Side-chain replacements in a minibinder against a JAB1/MPN/MOV34 domain

The target is a JAB1/MPN/MOV34 metalloenzyme domain-containing protein from Thermoprotei: MIKEVVIPKVIIEIFNSLVDISNVELVGLLLGSIRYGSIYVEEIVIGENIDYSPISFRLDPHAIITTYDLAKTLNLDIVALIHSHPAPPYPSPKDLTGMRLWPIPWVIVDSITREVRVWVLEEGLVEVKLLIT

The starting design is an 89-residue minibinder: MDLDEAKKVARDAFRKLFPGASPDALDRFVDRLIAHFPTLTDTHDPDTDTNTYEFKAAVGGTLFTLRLIFDDPDNTKYKILSIRSQDLQ

Predicted structure:
């Protein structure tokens, strides 16, 4: 069970800057390591934009494959997903559908207030502790 | 590759990532971002036909790497942007 997710402040700041310039919901993958139930994020990856359906959430499979290859090269793991929307940092119905398919921690950013929370879907939705360093 | 060409590659990549953004605002954002990275390397993998551009900056004991990866030698199939923050000992 994941106890916490630790994210360097610069990664959050860069993500927020990209969200501001993009004017759309942004999705990225977080690379890092897991030690004794703590996730240590080291890298953020943002792939080529794909359109998200209001019925389903999809990541570009080619970007995911490229990210796995990058993570292997760097000796890192894909440890979380990061996603923004202009709403409180709670998983949307679309997010929940995606979390069932990829049940790693999801870092959700309110693009208006910049509030950040972390969620994982196990038997139910559970909030995970976040440390920004 | 020289810095001006690298900036053009980065601008093109970001325009593909953020097609709804103002091109002028996006180019200014990219120019400011790249200006923080004094070291540039580029690598072509002939087995996969991928081009990787790495911009590095060391600040306060931390190494930052901005990385752009293209799936083709002509940089027309942009795939990912990544930013890494590593503590140096």

The site centres on the target strand from E42 to G47, which pairs with strand 4 of the binder. Beside it lie a largely nonpolar helical face, with target V10, I11, I14, L18 and I21, and another helix bearing target T66, L70 and L74. All structures and binding effects described here come from computation, not experiment. Replacements are always in the binder, and each mutant is built on and compared with the running best, initially the starting design.

The mutant F29M with L81A ranks far worse. In binder helix 2, F29 lies against target S17 and L18, whereas methionine keeps only L18. A81 preserves the backbone hydrogen bond from strand 4 to target I46, but binder L17 loses its contact with that residue. Reduced nonpolar packing is a plausible cause, though the two replacements cannot be separated.

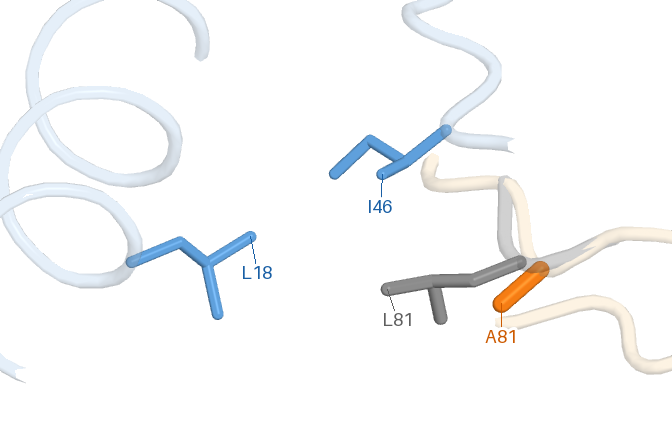
L81A near target L18 and I46, with the old side chain in gray, the new one in orange and target residues in blue. These views use one predicted model apiece and draw its polar contacts as dashes; only those that persist from model to model count as bonds in the text.

Combining D71H and R84Y is predicted to weaken binding greatly. The loop residue D71 gives up its hydrogen bond to target H62. On strand 4, R84 forms salt bridges with target E42 and E43, while tyrosine merely rests against E43. Removing a positive charge from beside these glutamates is probably costly.

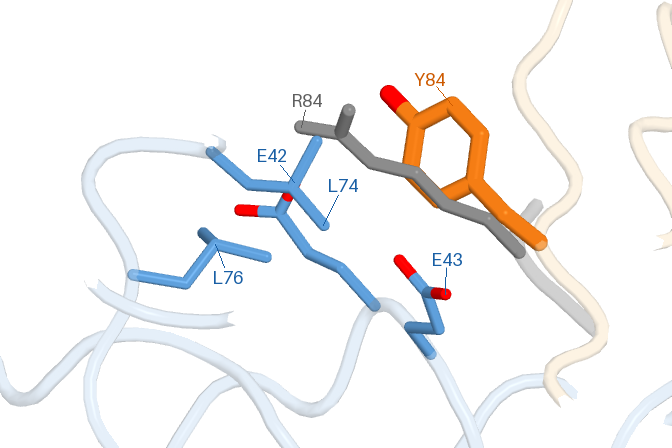
R84Y with target E42, E43, L74 and L76.

With S22D and I83F, predicted affinity rises. Binder position 22, in a loop, has no lasting target contact in either form. On strand 4, I83 touches target I14, and phenylalanine extends to V10 and I11 as well, keeping the backbone hydrogen bond to I44. Fuller coverage of this nonpolar patch may explain the gain, although neither replacement is tested alone. Both are carried into the new running best.

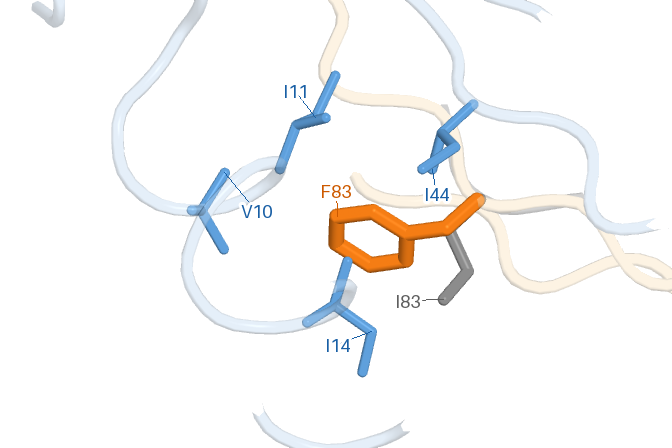
I83F with target V10, I11, I14 and I44.

L33N together with F83W is predicted to be severely damaging. Tryptophan keeps target I14 but trades V10 and I11 for L18 and I44, suggesting that the larger ring sits differently in the patch. In binder helix 2, asparagine loses the marginal contact of L33 with target I14 and puts a polar group near a nonpolar surface.

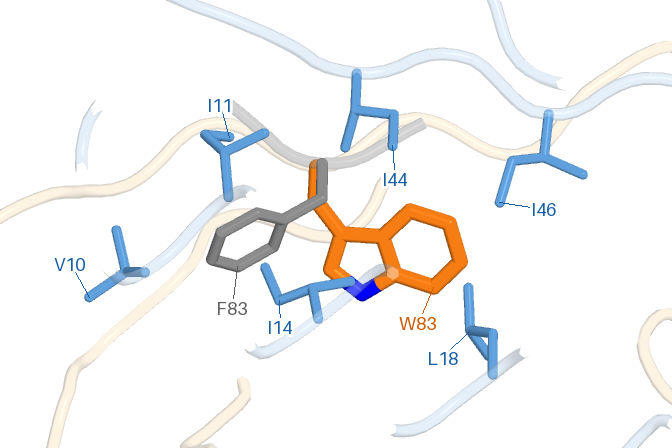
F83W with target V10, I11, I14, L18, I44 and I46.

The pair L26H and K79M ranks about level with the running best, which is retained. Histidine in binder helix 2 contacts target I21 as leucine does. On strand 4, methionine loses the contacts of K79 with target H62 and T66, including a hydrogen bond to T66. Those interactions appear dispensable, or are offset by new packing from binder F14 and F18.

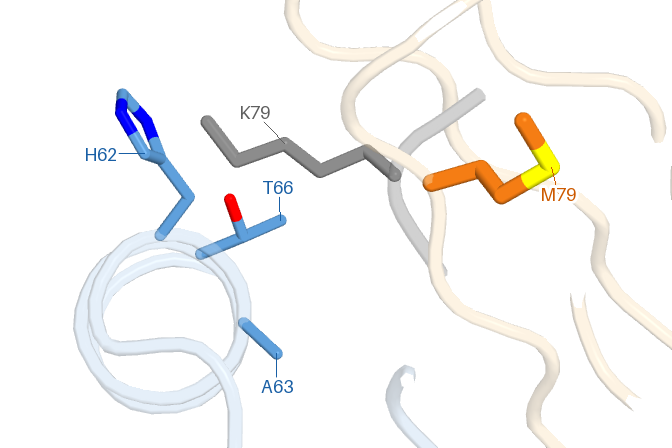
K79M with target H62, A63 and T66.

Predicted affinity falls steeply with F14V and R67Y. On binder strand 3, R67 forms a salt bridge with target E43 and leans on L70; tyrosine touches E43 and L74 but offers no charge. Valine in helix 1 loses the slight contact of F14 with target L18. The missing salt bridge is a likely cause, though the smaller valine could also loosen the binder's own fold.

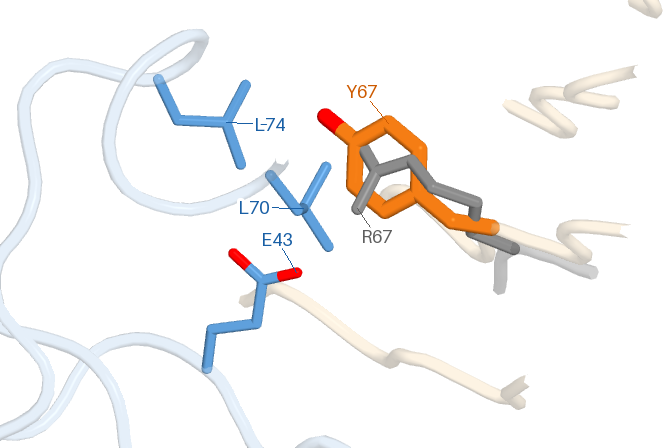
R67Y with target E43, L70 and L74.

The mutant carrying L17F and S85D ranks well below the running best. In binder helix 1, L17 sits against target I46, which phenylalanine only grazes. Aspartate on strand 4 loses the backbone hydrogen bond of S85 to target E42 and lies against P8 and V10, poor partners for a charge. The salt bridge from binder R67 to target E43 also disappears.

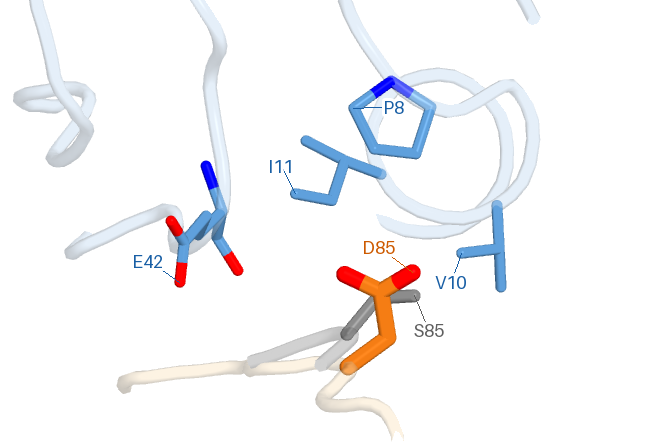
S85D with target P8, V10, I11 and E42.

F64D with F83I is predicted to be tolerated, with no clear gain, and is not kept. Aspartate on strand 3 all but loses the contact of F64 with target V10. Isoleucine contacts target I14 and I44 instead of spanning V10, I11 and I14, while binder L33 and F37 now also pack against I14. The patch evidently can be covered in more than one way, which cautions against crediting the earlier gain to phenylalanine alone.

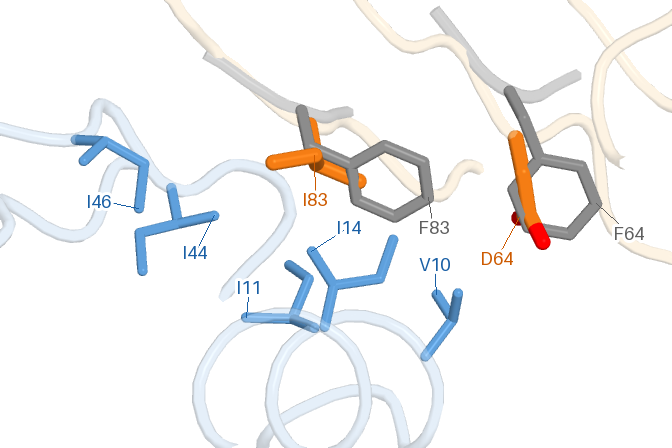
F83I and F64D with target V10, I11, I14, I44 and I46.

Introducing F83H and R84Y is predicted to weaken binding sharply. Histidine loses both the nonpolar contacts of F83 and its backbone hydrogen bond to target I44. Y84 makes a backbone hydrogen bond to target E43 but no salt bridge with E42. These changes suggest that the usual strand pairing is disturbed.

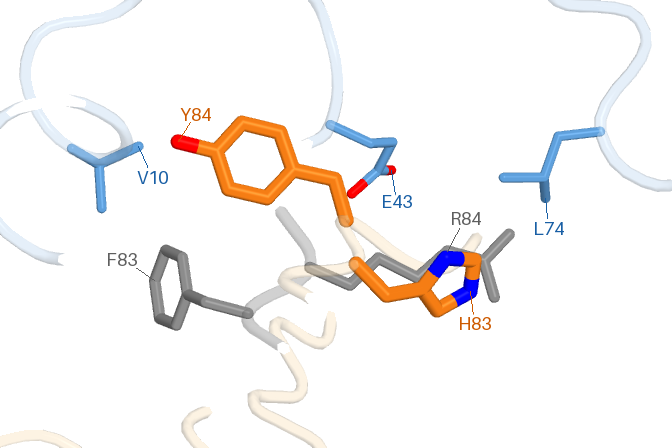
F83H and R84Y with target V10, E43 and L74, the old binder laid onto the new pose.

A large fall in predicted affinity follows F29L and R84A. In the running best, binder F29 spans target S17, L18 and I21, of which leucine retains only I21. Alanine still touches target E43 but cannot pair with the charge of E42. Both side chains shrink, and either loss could account for the result.

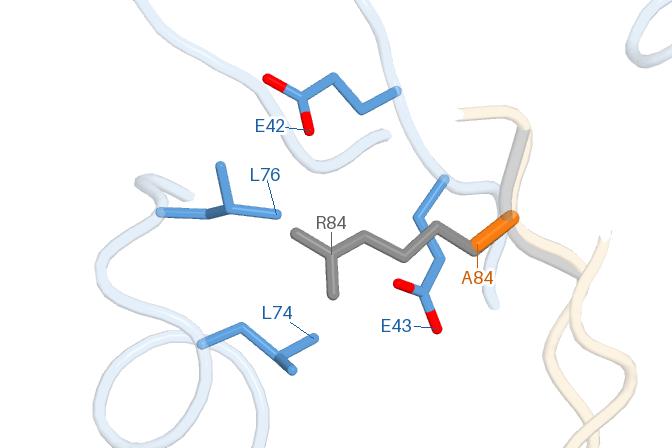
R84A with target E42, E43, L74 and L76.

R67M with F83R ranks much worse. The pose shifts, and methionine makes no stable target contact in place of the R67 salt bridge to E43. R83 abandons target V10, I11 and I14 for L70 and a backbone hydrogen bond to E43. A charged side chain is presumably a poor match for the patch that phenylalanine covers.

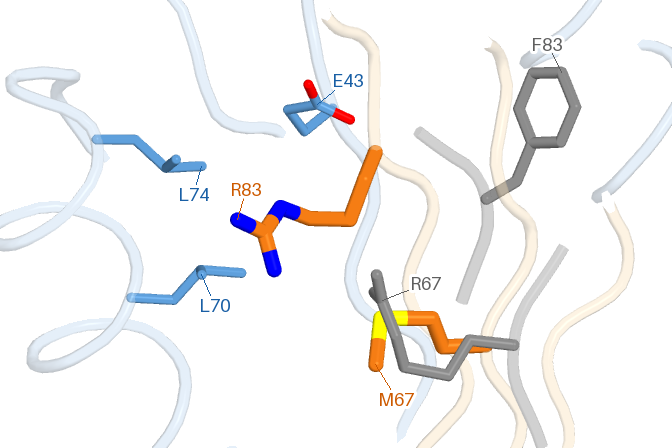
F83R and R67M with target E43, L70 and L74, the old binder laid onto the new pose.

A25M and S85A leave predicted affinity essentially unchanged and are not adopted. Methionine in binder helix 2 turns a glancing contact with target I21 into a fuller one, without evident benefit. Alanine keeps the hydrogen bond to target E42, which uses the backbone and so does not need the serine hydroxyl.

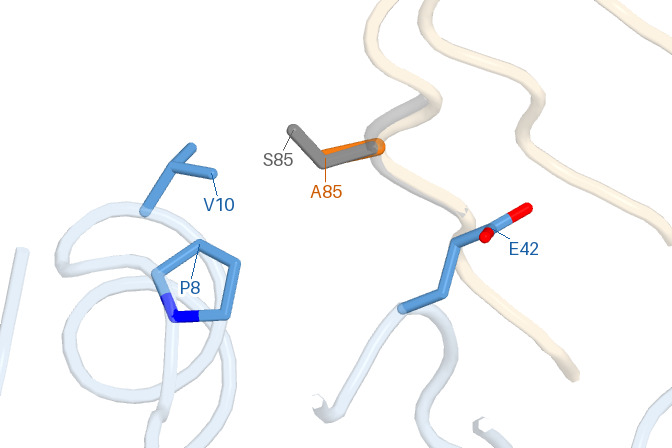
S85A with target P8, V10 and E42.

Together, F83T and R84Y are predicted to be highly damaging. In a shifted pose, threonine touches target I11 and I44 and hydrogen-bonds to E43 and I44, but leaves V10 and I14. Tyrosine again lacks the salt bridge to target E42. The added polar contacts apparently do not make up for the lost packing and charge.

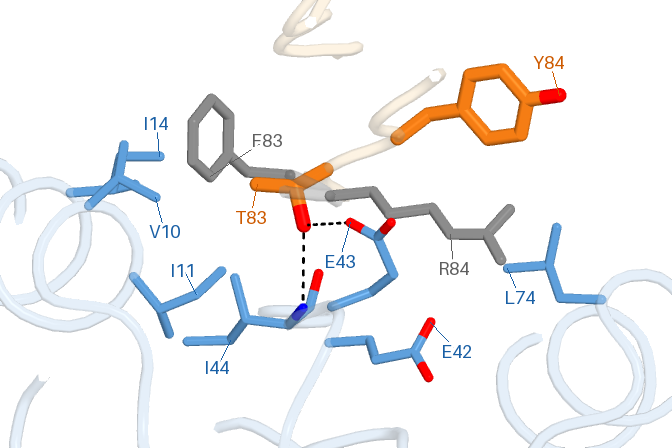
F83T and R84Y with target V10, I11, I14, E42, E43, I44 and L74.

The combination of R67M and F83Q ranks far below the running best. Methionine retains target L70 but not the salt bridge with E43. Glutamine keeps target I14 and the backbone bond to I44 while losing V10 and I11. Since isoleucine is tolerated without those same contacts, the polarity of glutamine or the missing arginine is the likelier cause.

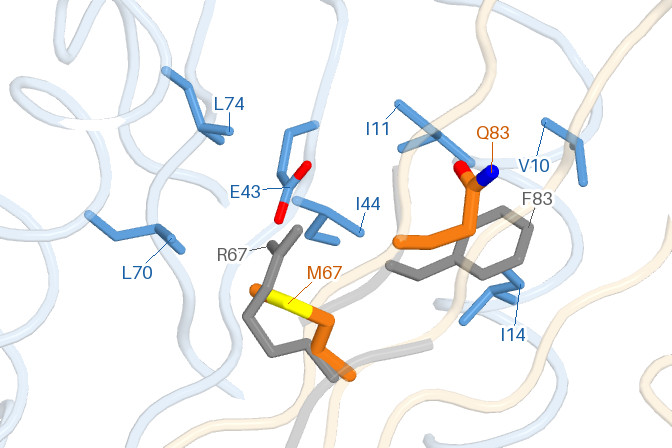
F83Q and R67M with target V10, I11, I14, E43, I44, L70 and L74.

K79L with I80M, both on strand 4, ranks about the same, so the running best stands. Leucine loses target H62 and the hydrogen bond to T66, but still touches T66 and bonds through its backbone to E48. Methionine contacts target V45 and T66 just as isoleucine does, suggesting that this surface accepts varied nonpolar shapes.

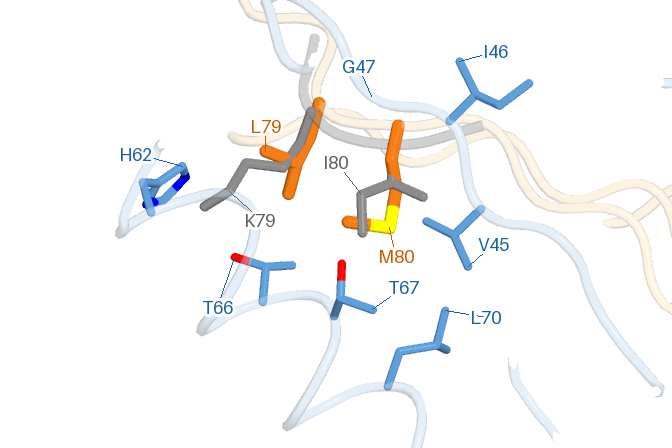
I80M and K79L with target V45, I46, G47, H62, T66, T67 and L70.

T43S and Q86E are predicted to be tolerated but bring no improvement and are dropped. Binder position 43, on strand 1, stays clear of the target. E86 touches target E42 as glutamine does, now placing like charges together. Any repulsion seems minor, perhaps because this end of strand 4 is open to solvent.

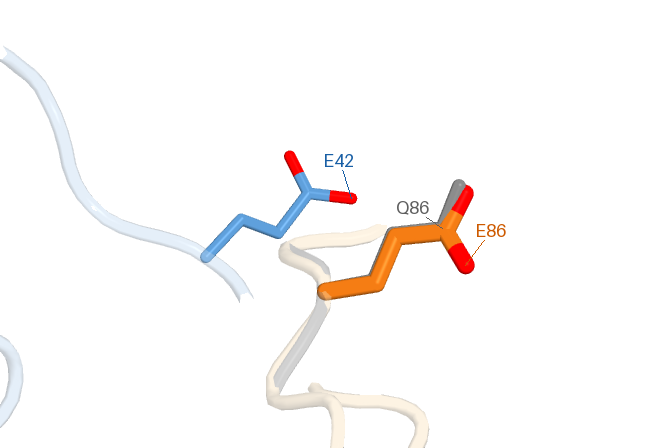
Q86E with target E42.

The pair Y78F and I80L is predicted to strengthen binding. Binder loop position 78 only brushes the target, at I46 before and E48 after, and leucine contacts target V45 and T66 as isoleucine does. The contacts do not explain the gain. Both replacements join the running best.

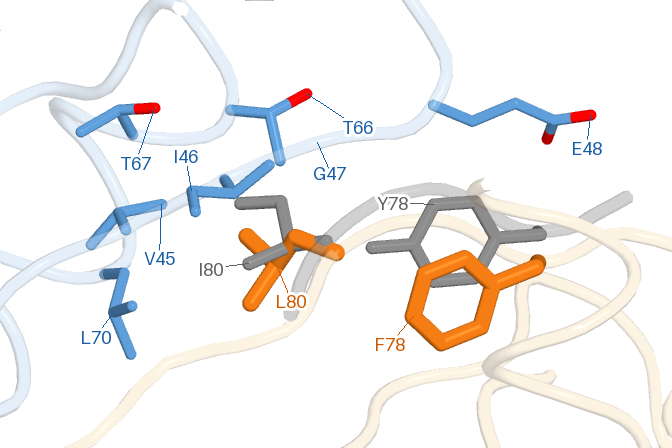
I80L and Y78F with target V45, I46, G47, E48, T66, T67 and L70.

Predicted affinity holds steady with A25K and S82T, and neither is carried forward. Lysine, like alanine, scarcely reaches target I21. Threonine on strand 4 preserves the hydrogen bond to target E43 and the packing against E43 and V45, and adds a contact with L70. Either small hydroxyl side chain appears adequate.

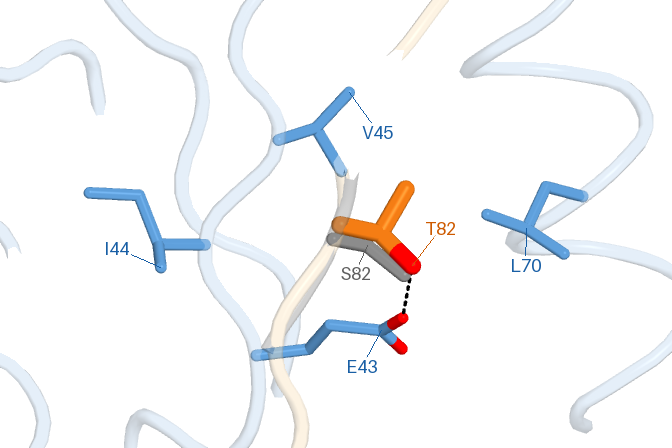
S82T with target E43, I44, V45 and L70.

The mutant F78Y with R84Q ranks worse. The restored tyrosine again makes only slight contact with target I46. Glutamine keeps the packing against target E42 and E43 but exchanges the E42 salt bridge for a neutral hydrogen bond. This may be why the decline is milder than in mutants with tyrosine or alanine at binder position 84, although the accompanying replacements differ.

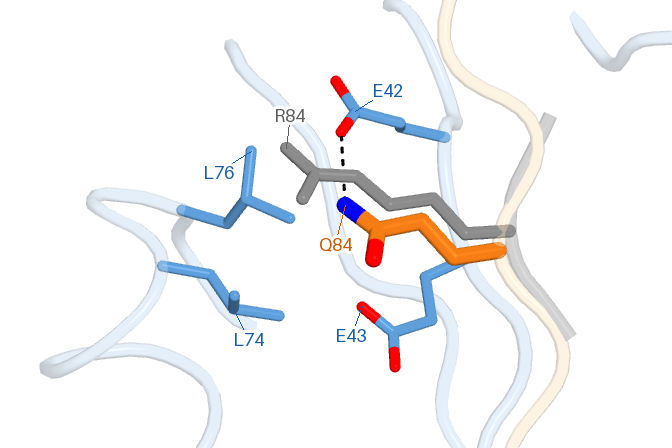
R84Q with target E42, E43, L74 and L76.

The best design overall carries S22D, Y78F, I80L and I83F. It ranks far better than the starting design, and its interface is predicted with confidence. Its sequence is: MDLDEAKKVARDAFRKLFPGADPDALDRFVDRLIAHFPTLTDTHDPDTDTNTYEFKAAVGGTLFTLRLIFDDPDNTKFKLLSFRSQDLQ

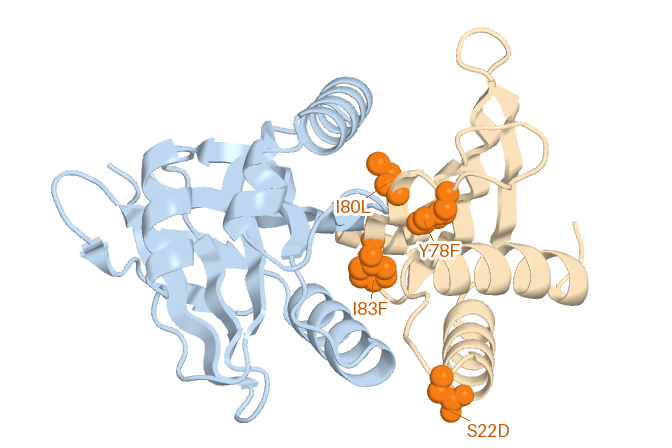
The final complex, with the target in pale blue, the binder in pale orange and the side chains that differ from the start as orange spheres.

The predictions favor a binder whose strand 4 pairs with target E42, I44, I46 and E48 through the backbone of positions 85, 83, 81 and 79. Binder position 83 suits phenylalanine or isoleucine against the patch around target I14, and position 80 suits an aliphatic side chain, leucine in the best design, over target V45 and T66. Arginines at binder positions 67 and 84 complement target E43 and E42, and serine or threonine at 82 adds a hydrogen bond to E43. Binder L17 and F29 are best retained against target I46 and the helix around L18, while positions 25, 26, 64, 79 and 86 appear more permissive.

The predictions disfavor losing either arginine, placing tryptophan or a polar or charged residue at binder position 83, and placing aspartate at 85. Because every mutant pairs two replacements, these preferences are inferences, firmest where the same pattern recurs.